The target is a CENP-V/GFA domain-containing protein from an Oceanospirillaceae bacterium.

Target sequence: MPNTQTISGSCLCGQVKYKATAVPLFQAHCHCDDCRKNCGSAFAALVFVPAESLNWQGETKTYSHKADSGHTMTKHFCSNCGSQLFGENDAKADRMHIKVGTLDDANWFHPQCNVWASSRLPSTAINPDVKDFATMPTPPSKNNILAS

Starting minibinder: GNLSEDERLDDYLYIIKTMIIQEYGDPELGEKVVAALKKYRNSDEFKEALIEELGFSEEEAEETVIRVKFFYNN

Folding the sequences together gives this model.
């Protein structure tokens, strides 16, 4: 079975259409306050892909802000209907996330974990089969994982 | 002592395991990939183990190394 897949989607009005041919790098629900405000939802559903794999047509606008880490986060949204589509972090320019709600076929999406679960709304259902991280999973020291 | 380091490693390995299980539909393969990651401490050795010991194609092994490194290069 090949590792790559075609990921496609659009904004609500259809003027922005995107494709990525990639293996998803990471799939998660994010419960942080910024994601809730960005999406207007109890949490964001996100899939990360290599930035070079993601292409779109149609007009987007951007909003950039500083995260608590000091890094610049940039959100891309449709200039006509406002749908939130993509996000990026200037500290990790090799990847972008796609908002799962904009996918043409979202049935393959399965979050590997919940991040920022310490900020989860009380009303959000808990799935015990999906691991919670209070903030983010942290990489172990390089002595305990692959070296370059 | 480095109890937070052990917890970090377990969390990281959980993410890798779930990624492999999702991609291949094979929980046993997920455990084997994690075992290889614990055994081999550099990318070349890990990639070679995926090919030689676990039967990955070169392309599959390259993609797996990229995904494993996702959390290193933060």
């Amino acid at each position: 079975m090949p590792n790559t897949q075609t990921i496609s989607g659009s904004c609500l009005c259809g003027q922005v259409k995107y494709k990525a041919t990639a293996v998803p790098l990471f799939q998660a629900h994010c419960h942080c306050d910024d994601c809730r405000k960005n999406c207007g939802s109890a949490f964001a559903a996100l899939v990360f892909v290599p930035a070079e794999s993601l292409n779109w047509q149609g007009e987007t606008k951007t909003y950039s802000h500083k995260a608590d880490s000091g890094h610049t986060m940039t959100k891309h949204f449709c200039s006509n209907c406002g749908s939130q589509l993509f996000g990026e972090n200037d500290a990790k320019a090799d990847r972008m996330h796609i908002k799962v709600g904009t996918l043409d076929d979202a049935n393959w999406f399965h979050p590997q974990c919940n991040v920022w679960a310490s900020s989860r709304l009380p009303s959000t259902a808990i799935n015990p089969d999906v691991k919670d991280f209070a903030t983010m999973p942290t990489p172990p020291s390089k002595n305990n994982i692959l070296a370059s | 002592g480095n109890l937070s380091e052990d917890e970090r490693l377990d969390d990281y390995l959980y993410i890798i395991k779930t990624m492999i299980i999702q991609e291949y539909g094979d929980p046993e393969l997920g455990e084997k990939v994690v075992a290889a990651l614990k055994k081999y401490r550099n990318s070349d050795e890990f990639k070679e183990a995926l090919i030689e010991e676990l039967g990955f194609s070169e392309e599959e092994a390259e993609e797996t190394v990229i995904r494993v490194k996702f959390f290193y290069n933060n």

Every structure and binding effect described here is a computed prediction, not a measurement.

What does N74T do at the binder's tip, where Asn74 rests against the target's Lys92?

Prediction: Computed binding holds steady, so the starting design remains the baseline. Threonine keeps Lys92 and also reaches the target's Arg95, to no evident benefit.

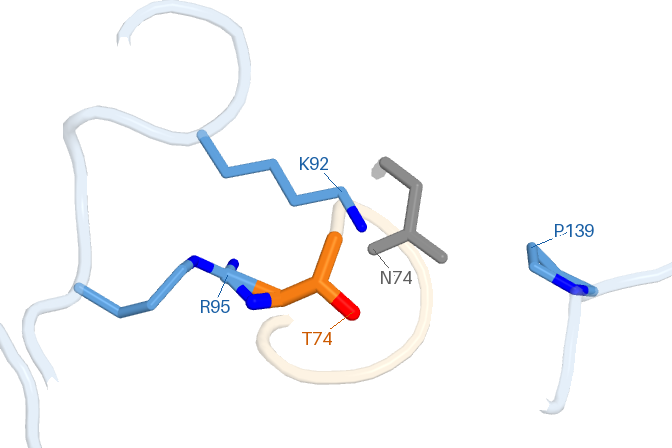
N74T beside Lys92 and Arg95, with the old side chain gray, the new one orange and target residues blue. Throughout, dashed lines are the polar contacts of just the one model drawn; the text follows the consensus of the predictions, so the two can differ.

What about D11N with Y12F in the binder's first helix? Asp11 forms a salt bridge with the target's Lys131 and touches Phe133, while Tyr12 lies against its Pro140 and Ile145.

Prediction: The design comes out level. Asn11 trades the salt bridge for contact with the target's Pro137, and Phe12 keeps tyrosine's partners. Neither the charge nor the hydroxyl seems essential here.

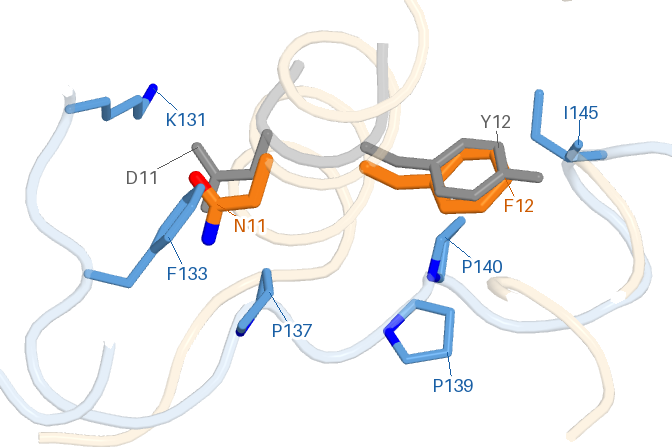
D11N and Y12F among the target's Lys131, Phe133, Pro140 and Ile145.

How does N74M fare, placing a longer side chain by the target's Lys92?

Prediction: There is no real change. Met74 reaches the target's Phe26 and hydrogen-bonds to Lys92 through its backbone. This terminal position appears tolerant.

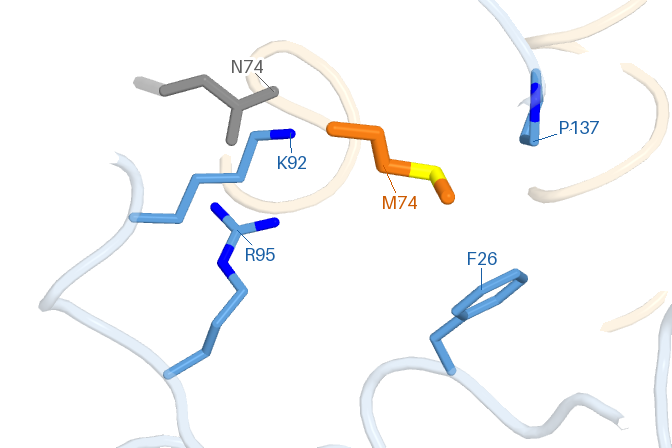
N74M near the target's Phe26 and Lys92, with the old binder overlaid on the new pose.

What happens with I15F? Ile15, in the first helix, nestles against the target's Phe26, Cys113 and Phe133, and its backbone bonds to Gln112.

Prediction: Computed binding goes down, and the binder can no longer be placed reliably. A rigid ring may be too bulky for this hydrophobic spot.

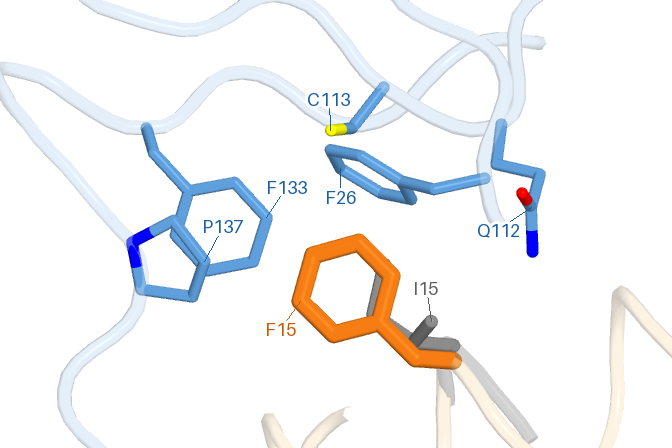
I15F with the target's Phe26, Cys113 and Phe133.

How do E23Q, E63N and N73P work together? Glu23, in the first helix, touches the target's Asn3. Glu63, in the fourth, grazes Asn3 and Val23, and the tail's Asn73 grazes Arg95.

Prediction: This design comes out ahead and becomes the baseline. The new residues make only faint contact, but the binder's Arg67 now touches the target's Leu25 and bonds to the Pro24 backbone. Shedding negative charge or stiffening the tail may help, though no mutation can be credited alone.

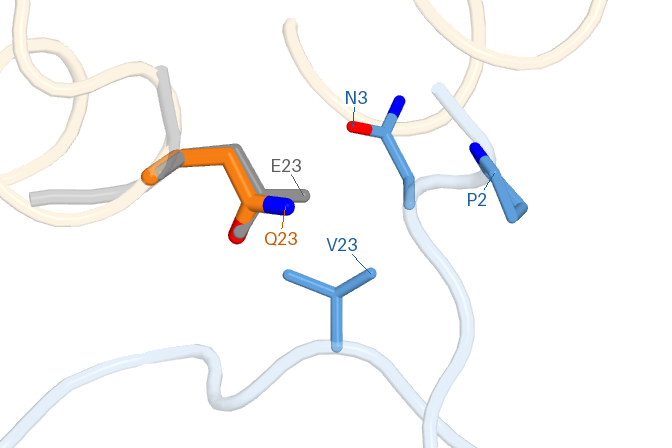
E23Q near the target's Pro2, Asn3 and Val23.

What does F70Q do? The binder's Phe70, just past the fourth helix, sits against the target's Leu25, Phe26, Phe48 and Arg95.

Prediction: It falls behind the baseline. Gln70 only brushes Leu25 and Arg95, suggesting that a polar amide cannot replace the ring on this largely hydrophobic patch.

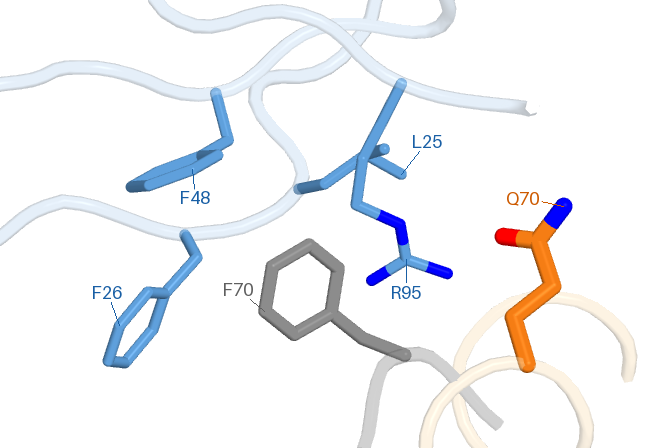
F70Q facing the target's Leu25, Phe26, Phe48 and Arg95.

What follows from I15D, Y24Q and Y72I? The binder's Ile15 contacts the target's Phe26 and Phe133, Tyr24 hydrogen-bonds to its Asn3, and Tyr72 lies along its Lys142 and Leu146.

Prediction: Computed binding drops, and the pose becomes uncertain. Putting a charge between aromatic rings at position 15 is a plausible cause, but the mutations are not separated.

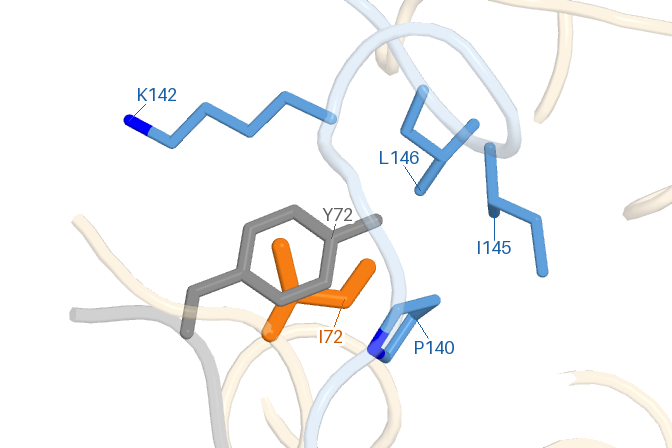
Y72I near the target's Lys142 and Leu146, with the variant overlaid on the earlier pose.

What is the effect of L37A in the second helix, where leucine meets the target's Ile145 and Leu146?

Prediction: The design ties with the baseline. Ala37 hardly reaches either residue, so leucine's contact seems dispensable.

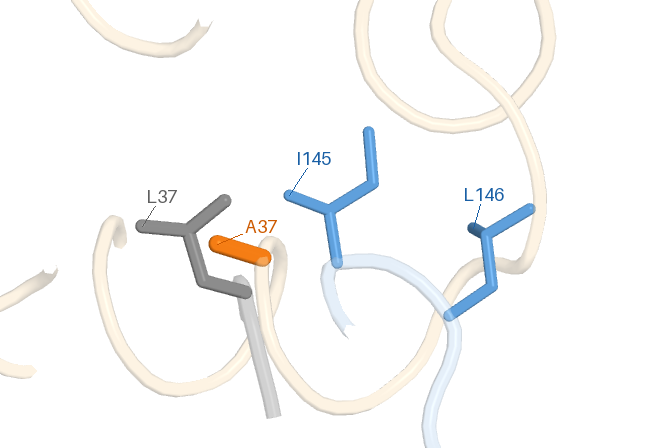
L37A opposite the target's Ile145 and Leu146.

How about D11I, Y24S and F46Y? The binder's Asp11 pairs with the target's Lys131, Tyr24 bonds to its Asn3, and Phe46, in the third helix, touches its Leu146.

Prediction: The combination comes out behind. Ile11 touches the target's Phe133 and Pro137 without a salt bridge, Ser24 loses the hydrogen bond, and Tyr46 keeps Leu146. Since D11N gave up the same bridge in a design that held level, that loss alone is an unconvincing explanation.

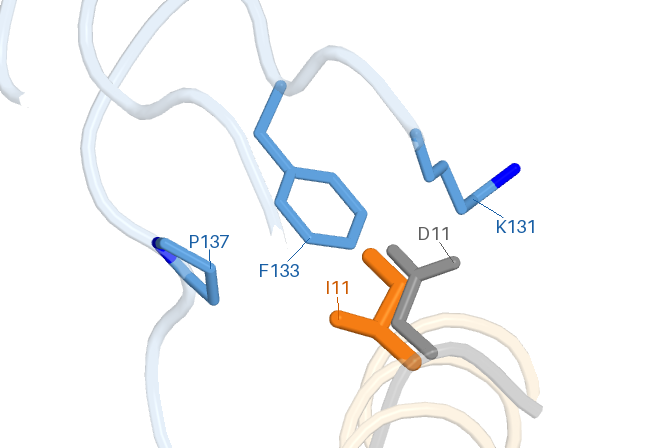
D11I with the target's Lys131, Phe133 and Pro137.

What does Y72L change? The binder's Tyr72 touches the target's Lys142 and Leu146, and its backbone bonds to Lys92.

Prediction: Computed binding stays about the same. Leu72 settles against the target's Ile145 and Leu146, so an aromatic ring looks optional here.

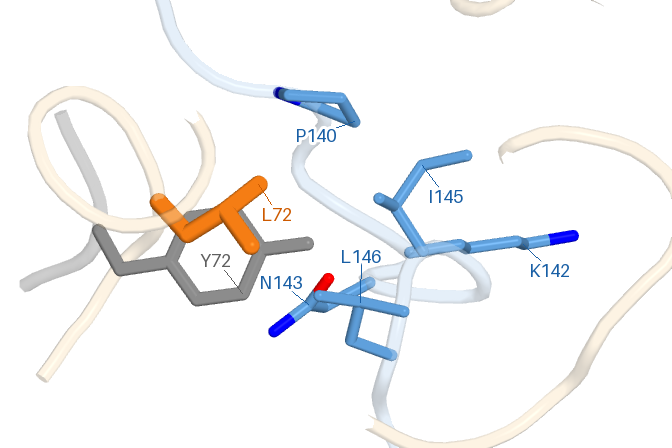
Y72L among the target's Lys142, Ile145 and Leu146.

Where do F70Y and N74I lead? The binder's Phe70 covers the target's patch around Phe26 and Phe48, and Asn74 bonds to its Ala91 backbone.

Prediction: Computed binding goes down. Tyr70 leaves the patch for the target's Asp94, while Ile74 moves to its Asn144. Position 74 tolerated earlier mutations, so the added hydroxyl at 70 is the likelier culprit.

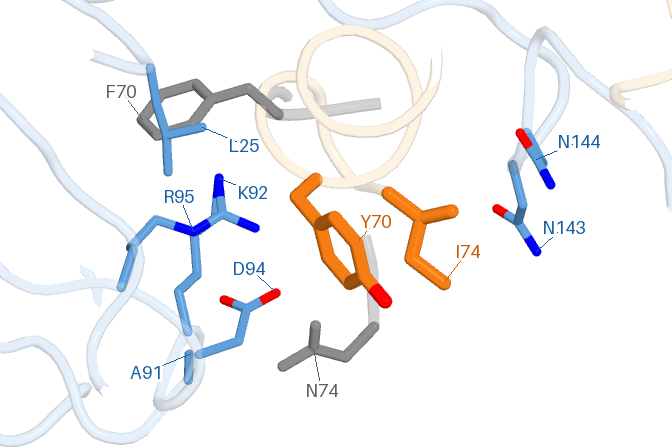
F70Y and N74I near the target's Leu25, Asp94, Arg95 and Asn144.

What do E5H, L9M and P73Y do? In the first helix, Glu5 bonds to the target's Asn144 and Leu9 touches its Ile145. The tail's Pro73 skims the target's Lys92 and Lys142.

Prediction: The design trails the baseline. His5 has no lasting contact, Met9 shifts to the target's Pro140 and Asn144, and Tyr73's backbone bonds to Lys92. The binder's Arg41 also loses its backbone bond to the target's Ala147, so that loop may be held less well.

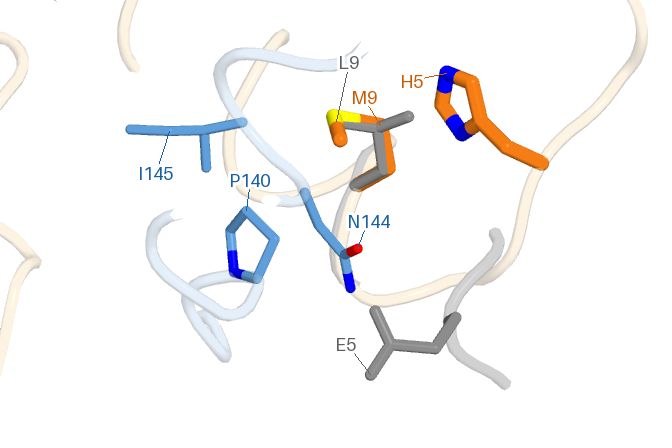
E5H and L9M near the target's Pro140, Asn144 and Ile145, with the old binder overlaid on the new pose.

How does the binder respond to L37F, F46M and F70E? Its Leu37 and Phe46 both meet the target's Leu146, and Phe70 occupies the patch around the target's Phe48.

Prediction: It comes out behind. Phe37 and Met46 retain Leu146, but Glu70 only grazes the target's Lys92 and Arg95. Vacating the patch probably hurts, as it did with glutamine.

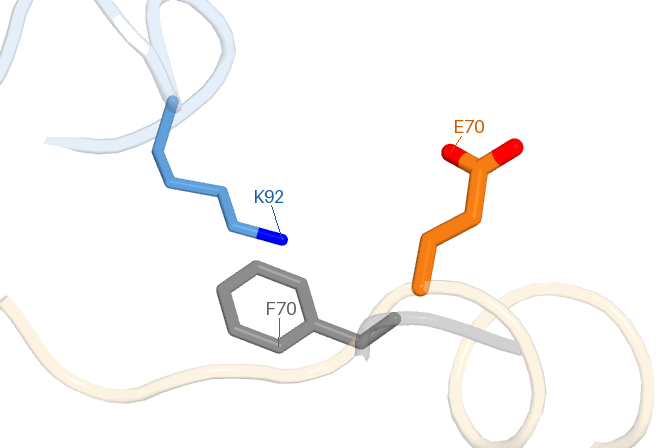
F70E near the target's Lys92, with the old binder overlaid on the new pose.

What about E5H with R41I? The binder's Glu5 bonds to the target's Asn144, and Arg41, in a loop, pairs backbone to backbone with its Ala147.

Prediction: Computed binding falls. Both hydrogen bonds disappear, leaving only glancing contacts. Branched isoleucine may alter the loop's shape, though E5H, common to both designs that tried it and fell behind, could also be responsible.

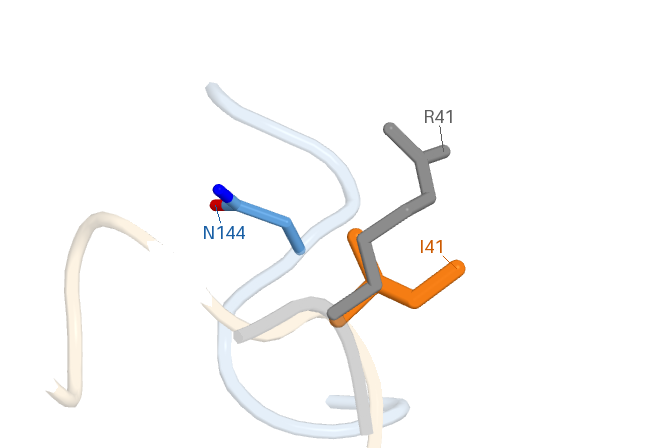
R41I near the target's Asn144.

What does M19I do in the first helix, where methionine only skims the target's Gln112?

Prediction: Computed binding goes up sharply, making this the baseline. Ile19 presses against the target's Phe26 and Gln112, while the binder's Gln22 and Gln23 gain contact with its Gln112 and Val23, respectively. The compact, branched side chain likely extends the hydrophobic surface begun by the binder's Ile15, a helical turn away.

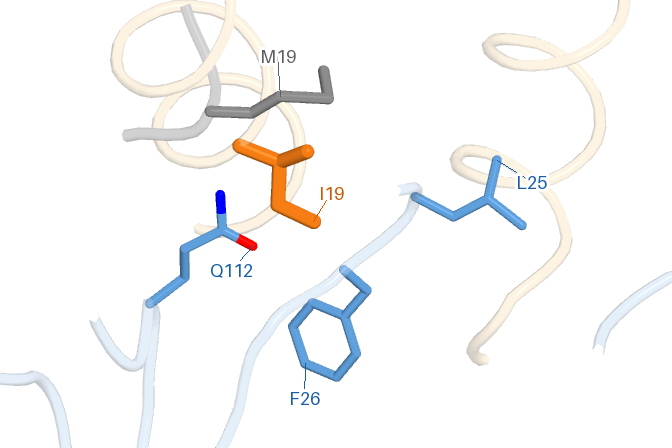
M19I with the target's Leu25, Phe26 and Gln112.

How do V68A and Y72D fare? Val68, in the fourth helix, touches the target's Leu146. The binder's Tyr72 touches the target's Pro139 and hydrogen-bonds with Ile145 and Lys92.

Prediction: The pair comes out ahead and is carried forward as the baseline. Ala68 largely withdraws from Leu146, and Asp72 keeps only its backbone bond to Lys92. Although the binder gains contact with the target's Met1 and Pro2 elsewhere, the contacts do not clearly explain the improvement.

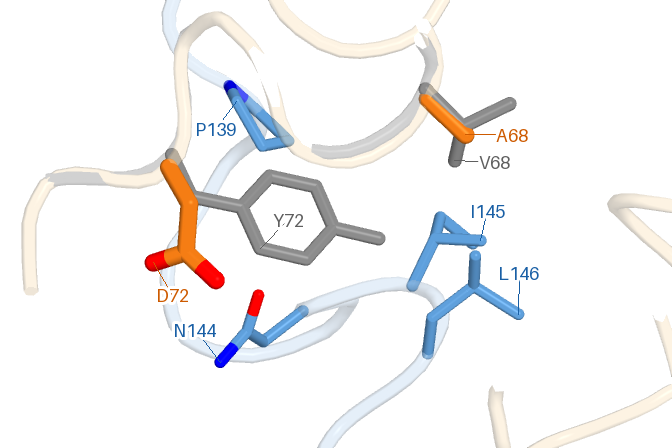
V68A and Y72D near the target's Pro139, Ile145 and Leu146.

What happens with F46Q and E59I? The binder's Phe46 leans on the target's Leu146, while Glu59, in the fourth helix, has no consistent partner.

Prediction: Computed binding goes down steeply. Gln46 swaps Leu146 for a hydrogen bond to the target's Ile145 backbone, and Ile59 stays off the interface. Lost hydrophobic contact is a likely cause, though E59I could affect the binder's fold.

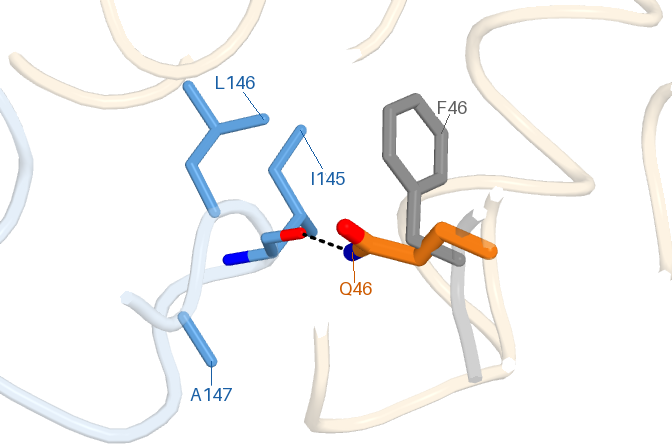
F46Q beside the target's Ile145, Leu146 and Ala147.

What comes of Y12F with F71Y? The binder's Tyr12 touches the target's Pro139 and Ile145. Its Phe71 lies against the target's Phe26, Met136 and Pro137, with a backbone bond to Thr138.

Prediction: This design lands far behind. Phe12 loses its partners, and Tyr71 swings toward the target's Phe48 and Arg95, which the binder's Phe70 gives up. Y12F was tolerated in an earlier design, so the hydroxyl at 71 is the stronger suspect.

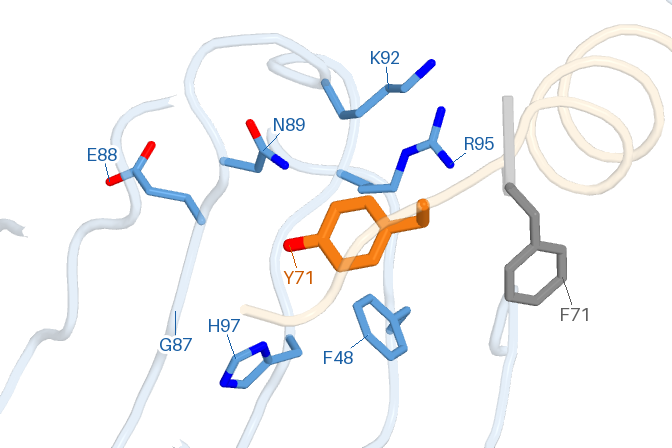
F71Y near the target's Phe48, Asn89, Lys92 and Arg95, with the old binder overlaid on the new pose.

And D11S with Y24W? The binder's Asp11 pairs with the target's Lys131 and touches Phe133, while Tyr24 rests on its Pro2.

Prediction: Computed binding drops substantially. Ser11 keeps Phe133 but loses the salt bridge, and Trp24 spreads over the target's Met1 and Pro2. The binder also loses contacts with the target's Leu25, Asp94 and Gln112, hinting at a shifted pose that either mutation could cause.

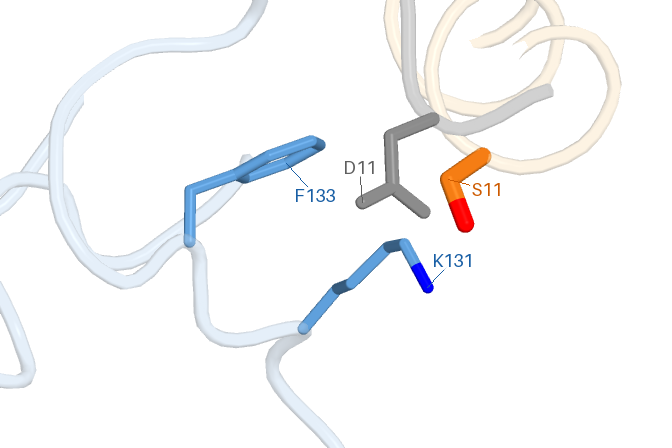
D11S with the target's Lys131 and Phe133.

The best design carries M19I, E23Q, E63N, V68A, Y72D and N73P. It comes out far ahead of the start in the prediction, with a confidently modelled interface.

Final sequence: GNLSEDERLDDYLYIIKTIIIQQYGDPELGEKVVAALKKYRNSDEFKEALIEELGFSEEEAENTVIRAKFFDPN

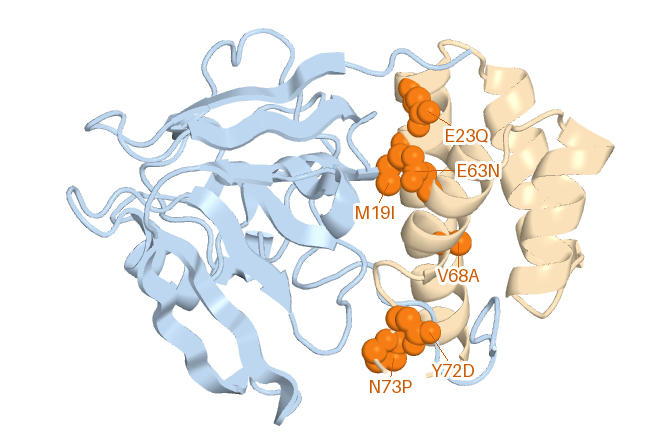
The final complex, with the target pale blue, the binder pale orange and side chains that differ from the start as orange spheres.

For this target, the predictions favor hydrophobic side chains gathered around its Phe26: isoleucine at binder positions 15 and 19, and phenylalanine at 70 and 71. The evidence is most direct for 15, 19 and 70, each mutated alone. They also favor a hydrophobic residue at binder position 46 against the target's Leu146, and preserving the backbone bond from the binder's Arg41 to the target's Ala147.

Keeping the binder's Glu5, Asp11 and Tyr24 looks prudent, though each was only changed alongside other mutations. Binder positions 37, 72 and 74 appear more forgiving. The predictions disfavor extra bulk or charge at 15, polar replacements at 70 and, less certainly, glutamine at 46 or even an added hydroxyl at 71.